Side-chain swaps in a nanobody directed at a Campylobacter transferase

The target is a transferase from Campylobacter, possibly a single domain of it.

Target sequence: MGQGVQNIGDFVLCNIYSSIAHDCKVGEGSILSPYATLNGNSSIGKNCFLATRVSLLPCVNLEDNCIVSR

Starting nanobody, numbered sequentially along the chain: QVQLQESGGGLVQAGGSLRLSCAASGRDGIIQAMGWFRQAPGKEREFVAAISGRGSRTNYADSVKGRFTISRDNAKNTVYLQMNSLKPEDTAVYYCAANVRIGGRLVEEYWGQGTQVTVSS

The two are predicted to dock like this:
């Protein structure tokens, strides 16, 4: 059973095999490219972009308009 | 660029201990977090432990809580994974990973090459 609360804003795009784990927050308009992952207890603000196959580690909290890349 | 180099892997008997190290070097940047993942043959890579860039927050996978401890030496940009009470199911290649802010709103992801941990019965 789920162990936390996700908070996912409007217009978030999650491409194939992207994932958002427990207790994450994702601001409106953010985009997760294929295979991008937010690990548990991580957050991104509005209009962030996670590139293909990137992983955001737990304990990372990013503000609006961030780009996460390899 | 940032480079991550793992060390400390090896062969150990069940019930034993190992300490892994991951040293970060290269371009300047602000480490947002560092952590460890592991992958056993034929299995998906799984999260093990992470520590925030300032070292104040930690997070562990349920399978390792109470046995593994992640810590950080800020002066050396190095994280450690102390693995106690090792079990055969802990056998895997262990990878260090980091999220590093390299400018403004740009955060980059880096991975080490991995270090093998083998736990024998």
């Amino acid at each position: 059973m789920g162990q936390g609360v996700q908070n996912i804003g409007d217009f978030v795009l999650c491409n194939i095999y992207s994932s958002i784990a427990h207790d994450c927050k994702v601001g409106e308009g953010s985009i997760l490219s294929p295979y991008a992952t937010l690990n548990g207890n991580s957050s991104i603000g509005k209009n962030c972009f996670l590139a293909t196959r990137v992983s955001l580690l737990p304990c990372v909290n990013l503000e609006d308009n961030c780009i996460v890349s390899r | 660029q940032v480079q991550l180099q793992e060390s400390g892997g090896g062969l150990v008997q069940a019930g034993g201990s190992l300490r892994l190290s991951c040293a970060a070097s290269g371009r300047d940047g602000i480490i947002q977090a560092m952590g460890w993942f592991r992958q056993a043959p034929g299995k998906e890579r799984e999260f093990v432990a992470a520590i925030s860039g300032r070292g104040s927050r930690t997070n562990y996978a349920d399978s390792v809580k109470g046995r593994f401890t992640i810590s950080r030496d800020n002066a050396k940009n190095t994280v450690y994974l102390q693995m106690n009470s090792l079990k055969p199911e802990d056998t895997a290649v262990y990878y260090c990973a980091a999220n590093v802010r390299i400018g403004g709103r740009l955060v980059e992801e880096y991975w080490g090459q991995g270090t093998q941990v083998t736990v024998s019965s």

All structures and effects described here come from computation, and none has been measured experimentally.

The first candidate combines Asn99Met and Glu109Leu in CDR3. Asn99 hydrogen-bonds to the backbone of target Ser55 and Leu57, while Glu109 bonds to the backbone of Ser55 and Ser69 and forms a salt bridge with Arg70. Computed binding goes down sharply, so the starting sequence remains the working design. No reliable complex emerges, perhaps because neither hydrophobic replacement can supply the original side-chain hydrogen bonds.

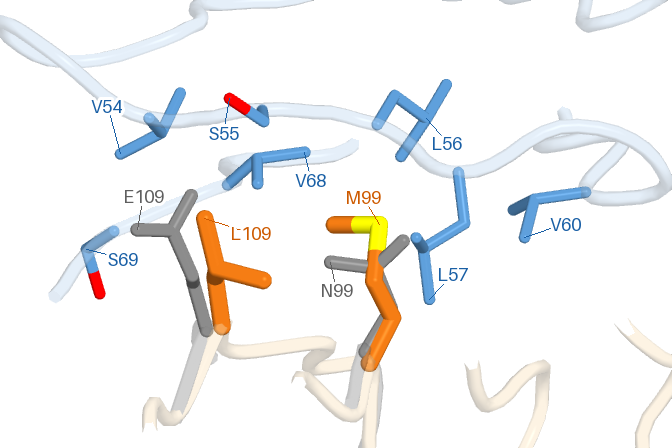
Asn99Met and Glu109Leu laid onto the earlier pose near target Val54 to Leu57, with old side chains gray, new ones orange and target residues blue. These views use one predicted model apiece and draw its polar contacts as dashes; some don't hold up in repeat predictions, and the text doesn't count them.

Gln32His alters a CDR1 residue resting against target Val60, and Glu109Gln neutralizes the partner of target Arg70. The pair comes out behind in the prediction and is dropped. His32 additionally reaches Leu62, and Gln109 keeps the backbone hydrogen bonds but loses the salt bridge. That loss may contribute, though the histidine could equally be responsible.

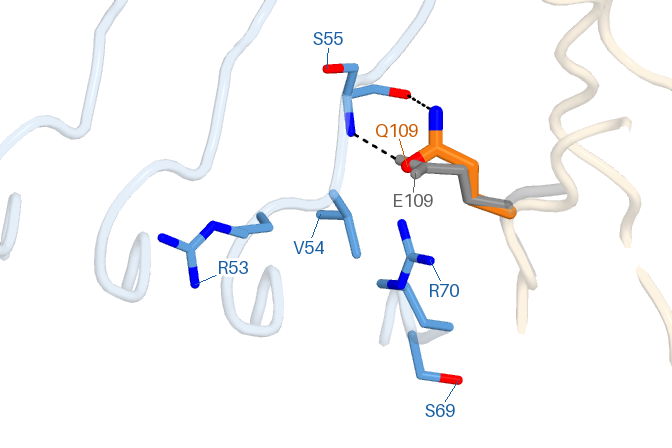
Glu109Gln beside target Val54, Ser55, Ser69 and Arg70.

Next come Asn59Tyr, at a CDR2 position touching target Pro58, and Ala97Met, at a CDR3 position that only grazes target Leu57. Computed binding goes up, and this becomes the working design. Tyr59 spans Asn41 and Pro58, Met97 lies against Ser55 and Leu57, and nanobody Ala50 gains contact with Leu57. The larger side chains plausibly cover more of these target loops, with aromatic rings being well suited to proline.

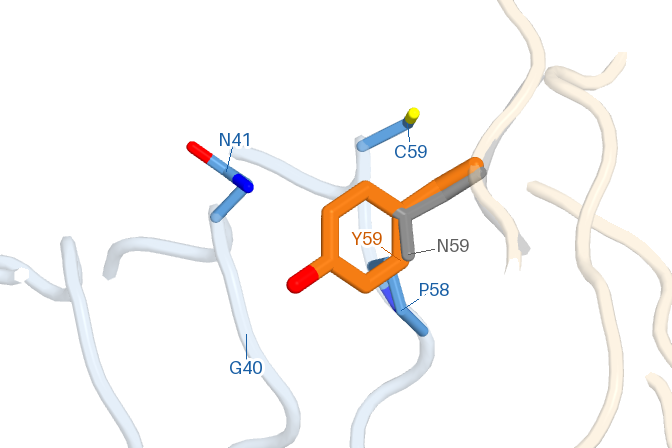
Asn59Tyr near target Asn41 and Pro58.

Ala50Tyr enlarges a CDR2 residue lying against target Leu57 and Pro58, while Tyr59Asn removes the ring from Asn41 and Pro58. The candidate is far inferior by the score and is discarded. It cannot be placed dependably on the target. Since Asn59 was compatible with the starting complex, crowding by Tyr50 is the likelier cause.

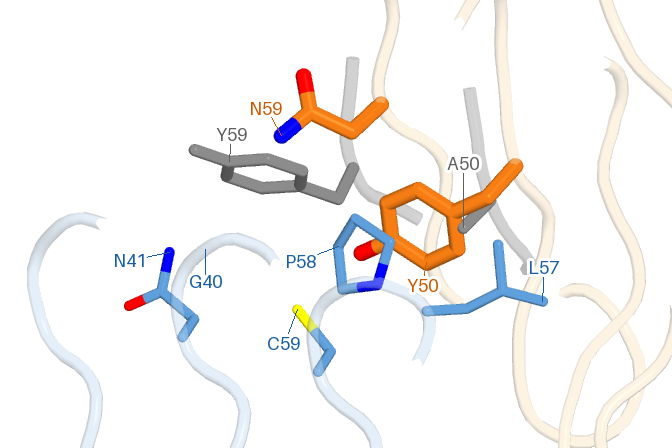
Ala50Tyr and Tyr59Asn near target Asn41, Leu57 and Pro58.

Another candidate carries Met97Ala, Val107Tyr and Glu108Tyr. Met97 covers target Ser55 and Leu57, Val107 touches Leu62 and pairs its backbone with Ile67 and Ser69, and Glu108 skims Ser69 and Arg70. These swaps are expected to hurt badly and are not kept. Ala97 largely withdraws from Leu57, and nanobody Ala50 loses it too, but Tyr107 adds Cys66 and Val68, and Tyr108 meets Ser69. The contacts alone do not explain so large a fall.

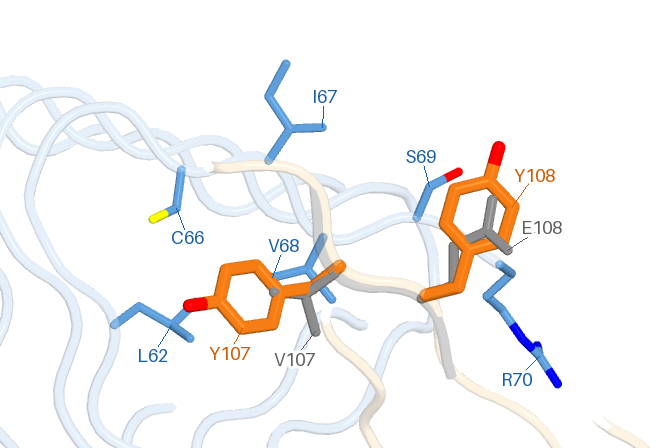
Val107Tyr and Glu108Tyr along target Leu62 and Cys66 to Arg70.

Met97Ala is then paired with Glu108Ser, again shortening the residue over target Ser55 and Leu57 and replacing the glutamate loosely beside Ser69. Computed binding holds about steady, and the working design stands. Ala97 hardly reaches Leu57, while Ser108 hydrogen-bonds to the backbone of Ser69. Unless the serine compensates, Met97 contributes little, which points to one or both tyrosines as the previous candidate's problem.

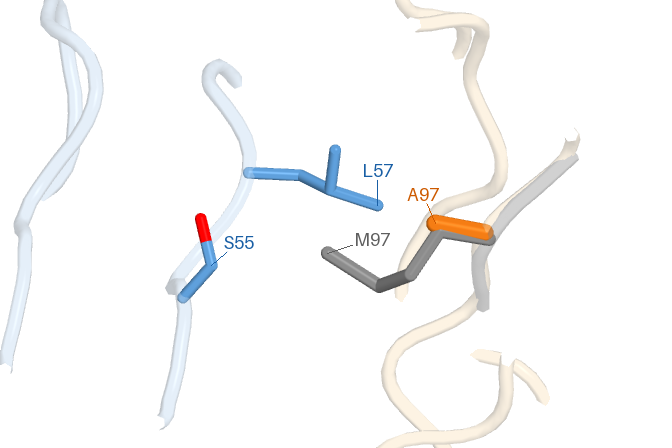
Met97Ala beside target Ser55 and Leu57.

Gly35Phe, Met97Leu and Glu109Trp change a CDR1 glycine just within reach of target Leu57, the methionine over that leucine, and the glutamate between Val54 and Arg70. The set comes out far behind in the prediction and is rejected. No credible arrangement is found. The large new rings may not fit, though no single swap can be blamed.

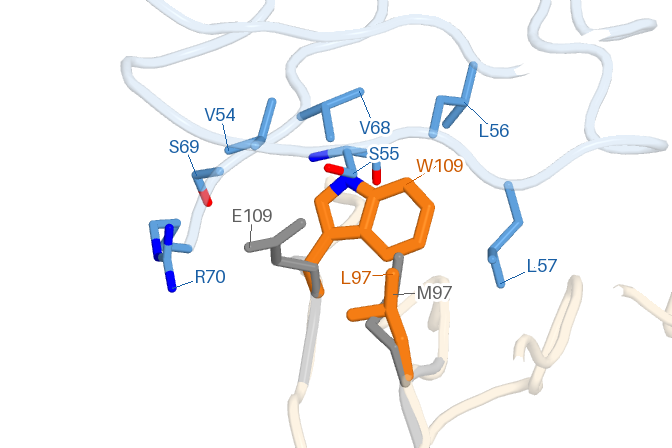
Glu109Trp and Met97Leu laid onto the earlier pose near target Val54 to Leu57 and Val68 to Arg70.

Arg105Asn replaces a CDR3 residue lying along target Glu63, Asn65 and Cys66, and Glu108Ile replaces the marginal neighbor of Ser69. The candidate is roughly level by the score and is not adopted. Asn105 gives up Glu63 but hydrogen-bonds to the backbone of Asn65 and preserves the main-chain bond to Ile67. Ile108 rests on Ser69. Neither original charge appears essential.

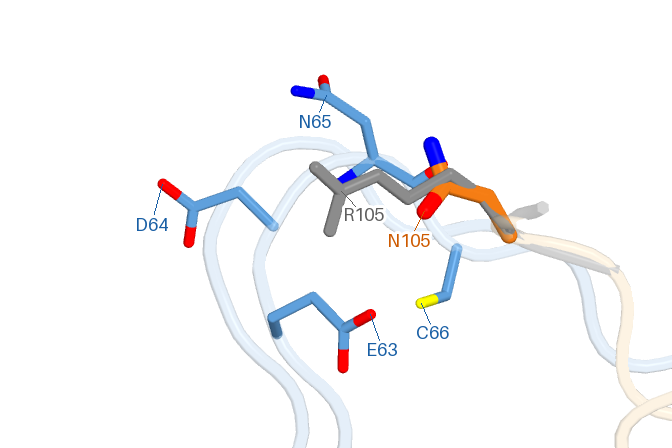
Arg105Asn beside target Glu63 to Cys66.

Met97Trp and Ala98Ile enlarge residues that respectively cover and brush target Leu57, while Arg105Lys changes the residue along Glu63 to Cys66. Computed binding goes down steeply, leaving the working design unchanged. The model finds no convincing complex. Position 105 has already accepted a less conservative swap, so bulk at 97 or 98 is the stronger suspect.

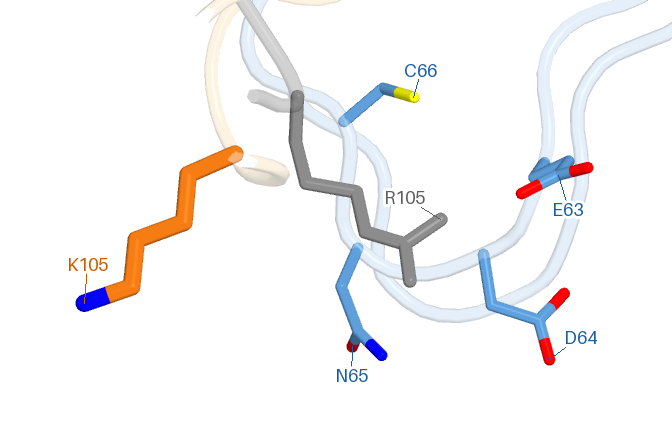
Arg105Lys near target Glu63, Asn65 and Cys66.

Leu106Met, Val107Ile and Glu109Leu alter the CDR3 residues against target Ile67, Leu62 and Val54, respectively. Together they are expected to make little difference, and they are not carried forward. Met106 still touches Ile67, Ile107 adds Cys66 and Val68, and Leu109 lies against Val54 and Ser55 without the Arg70 salt bridge. The main-chain pairing survives, and hydrophobic contact may offset the lost polar interactions. Tolerance of Leu109 here suggests that Asn99Met was the main trouble in the first candidate.

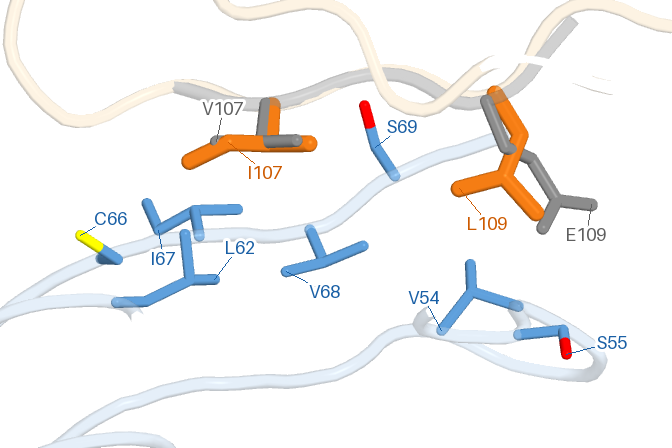
Glu109Leu and Val107Ile near target Val54, Ser55, Leu62 and Cys66 to Ser69.

Asn99Phe replaces the amide bonded to the backbone of target Ser55 and Leu57, and Arg101Tyr replaces the CDR3 salt-bridge partner of Glu63. The prediction puts this candidate far behind, and it is set aside. Phe99 touches more of the target, including Val60 and Val68, but loses the hydrogen bonds, and Tyr101 makes only glancing contact. Nanobody Gln32, Ala33 and Ala50 also lose contacts, while nanobody Arg45 approaches the like-charged target Arg70. Extra hydrophobic surface seems a poor substitute for these polar anchors.

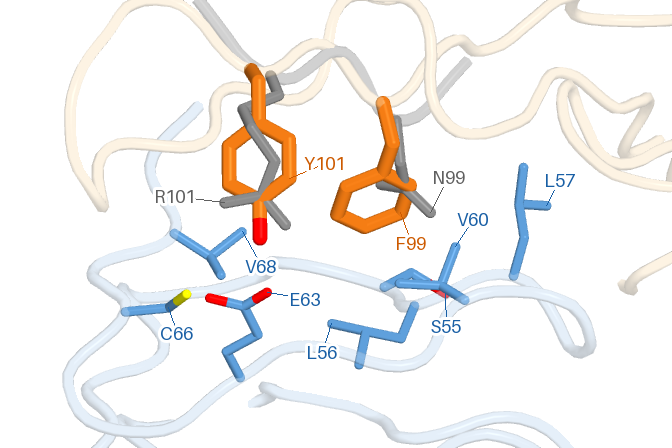
Asn99Phe and Arg101Tyr near target Ser55 to Leu57, Val60 and Glu63.

Met34Trp changes a CDR1 residue that scarcely meets target Leu57, and Ala50Trp changes the alanine against Leu57 and Pro58. The pair is expected to hurt greatly and is dropped. Its position on the target is unresolved. As with Tyr50, a ring may be too large here, although Trp34 could also disturb the nanobody core.

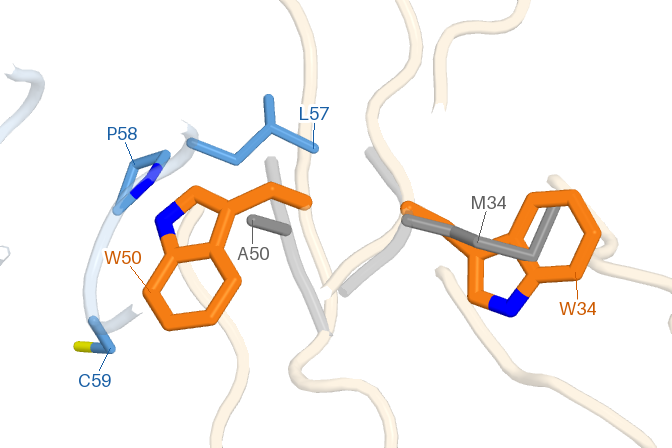
Ala50Trp and Met34Trp near target Leu57, Pro58 and Cys59.

Met97Val shortens the side chain over target Ser55 and Leu57, and Val107Pro alters the residue paired with the backbone of Ile67 and Ser69. By the score this is much inferior, so the working design is retained. No trustworthy complex forms in the model. Proline lacks a backbone NH and probably interrupts the pairing with the target strand.

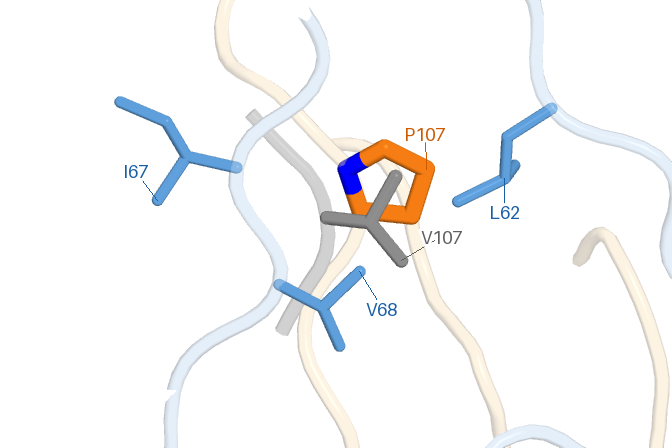
Val107Pro laid onto the earlier pose beside target Leu62, Ile67 and Val68.

Ala33Ile and Leu106Ile affect a CDR1 contact with target Leu57 and the CDR3 contact with Ile67. Computed binding goes down a long way, and neither swap is kept. The placement is too uncertain to assign contacts. Isoleucine may overfill the space at 33, though branching near the backbone at 106 could also matter.

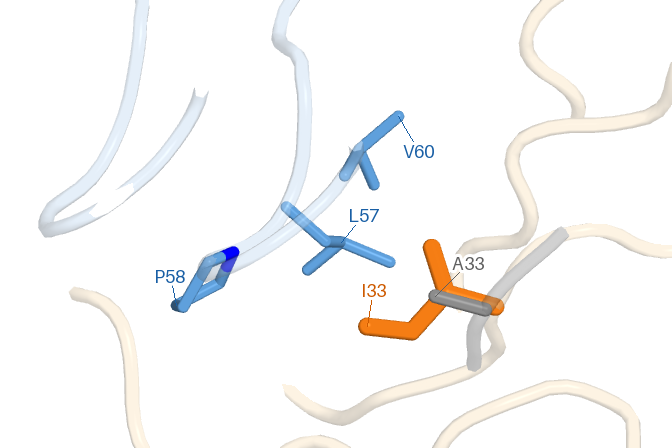
Ala33Ile near target Leu57, Pro58 and Val60.

Arg57Ile, Arg101Glu and Glu109Pro replace the CDR2 residue against target Cys59, the partner of Glu63, and the residue paired with the backbone of Ser69. This candidate comes out far behind in the prediction and is discarded. It has no well-defined bound position. Glu101 would face a like charge and Pro109 could break the main-chain pairing, so either may be at fault.

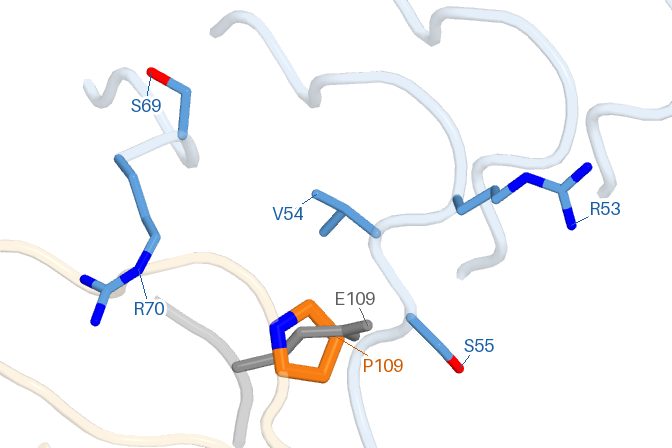
Glu109Pro near target Val54, Ser55, Ser69 and Arg70.

Met34Pro, Tyr59Trp and Leu106Asn change the residue grazing target Leu57, the ring over Asn41 and Pro58, and the leucine against Ile67. The candidate is superior by the score and becomes the working design. Trp59 keeps the tyrosine's contacts, adds Cys59 and hydrogen-bonds to Asn41, while Pro34 and Asn106 hardly touch the target. Nanobody Ile31 now meets Val60 and nanobody Glu44 forms a salt bridge with Arg53, although nanobody Ala33, Ala50 and Asn99 no longer lie against Leu57. The broader indole is a plausible source of the gain, but its effect is not isolated.

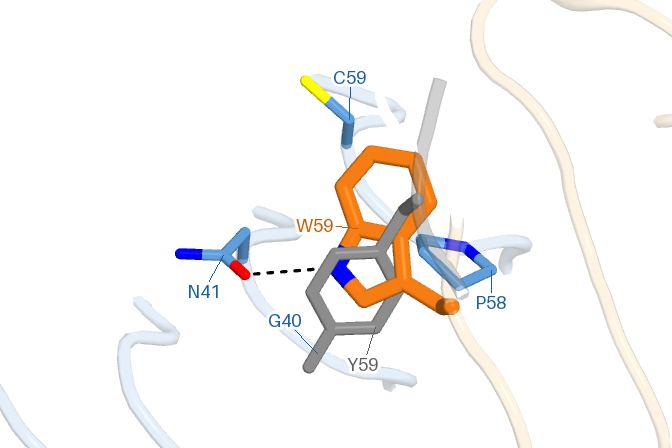
Tyr59Trp beside target Asn41, Pro58 and Cys59.

This design is the best overall and comes out ahead of the start in the prediction, with a moderately confident interface. It carries Met34Pro, Asn59Trp, Ala97Met and Leu106Asn.

Final nanobody sequence: QVQLQESGGGLVQAGGSLRLSCAASGRDGIIQAPGWFRQAPGKEREFVAAISGRGSRTWYADSVKGRFTISRDNAKNTVYLQMNSLKPEDTAVYYCMANVRIGGRNVEEYWGQGTQVTVSS

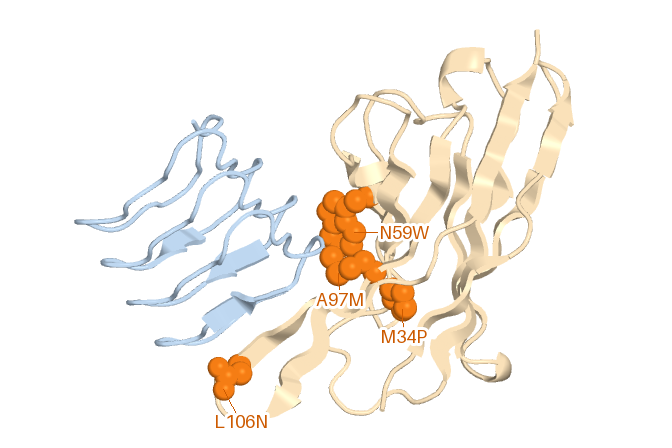
The final complex, with the target pale blue, the nanobody pale orange and side chains that differ from the start as orange spheres.

The predictions favor a binder that covers the target loop from Ser55 to Val60 and pairs its CDR3 backbone with the strand from Ile67 to Ser69 through positions 105, 107 and 109. Nanobody position 59 appears to suit a large aromatic over target Pro58, preferably one that can hydrogen-bond to Asn41. Asn99 is best kept for its bonds to the target backbone, Arg101 for its salt bridge with Glu63, and valine or isoleucine at 107 for target Leu62 and Val68. Position 97 accepts methionine or alanine, and 105, 106, 108 and 109 allow some variety. Although these swaps were only tested in combinations, the predictions argue against bulk at 33, 35, 50 and 98 around target Leu57, hydrophobic replacements for Asn99, a negative charge at 101, and proline at 107 or 109.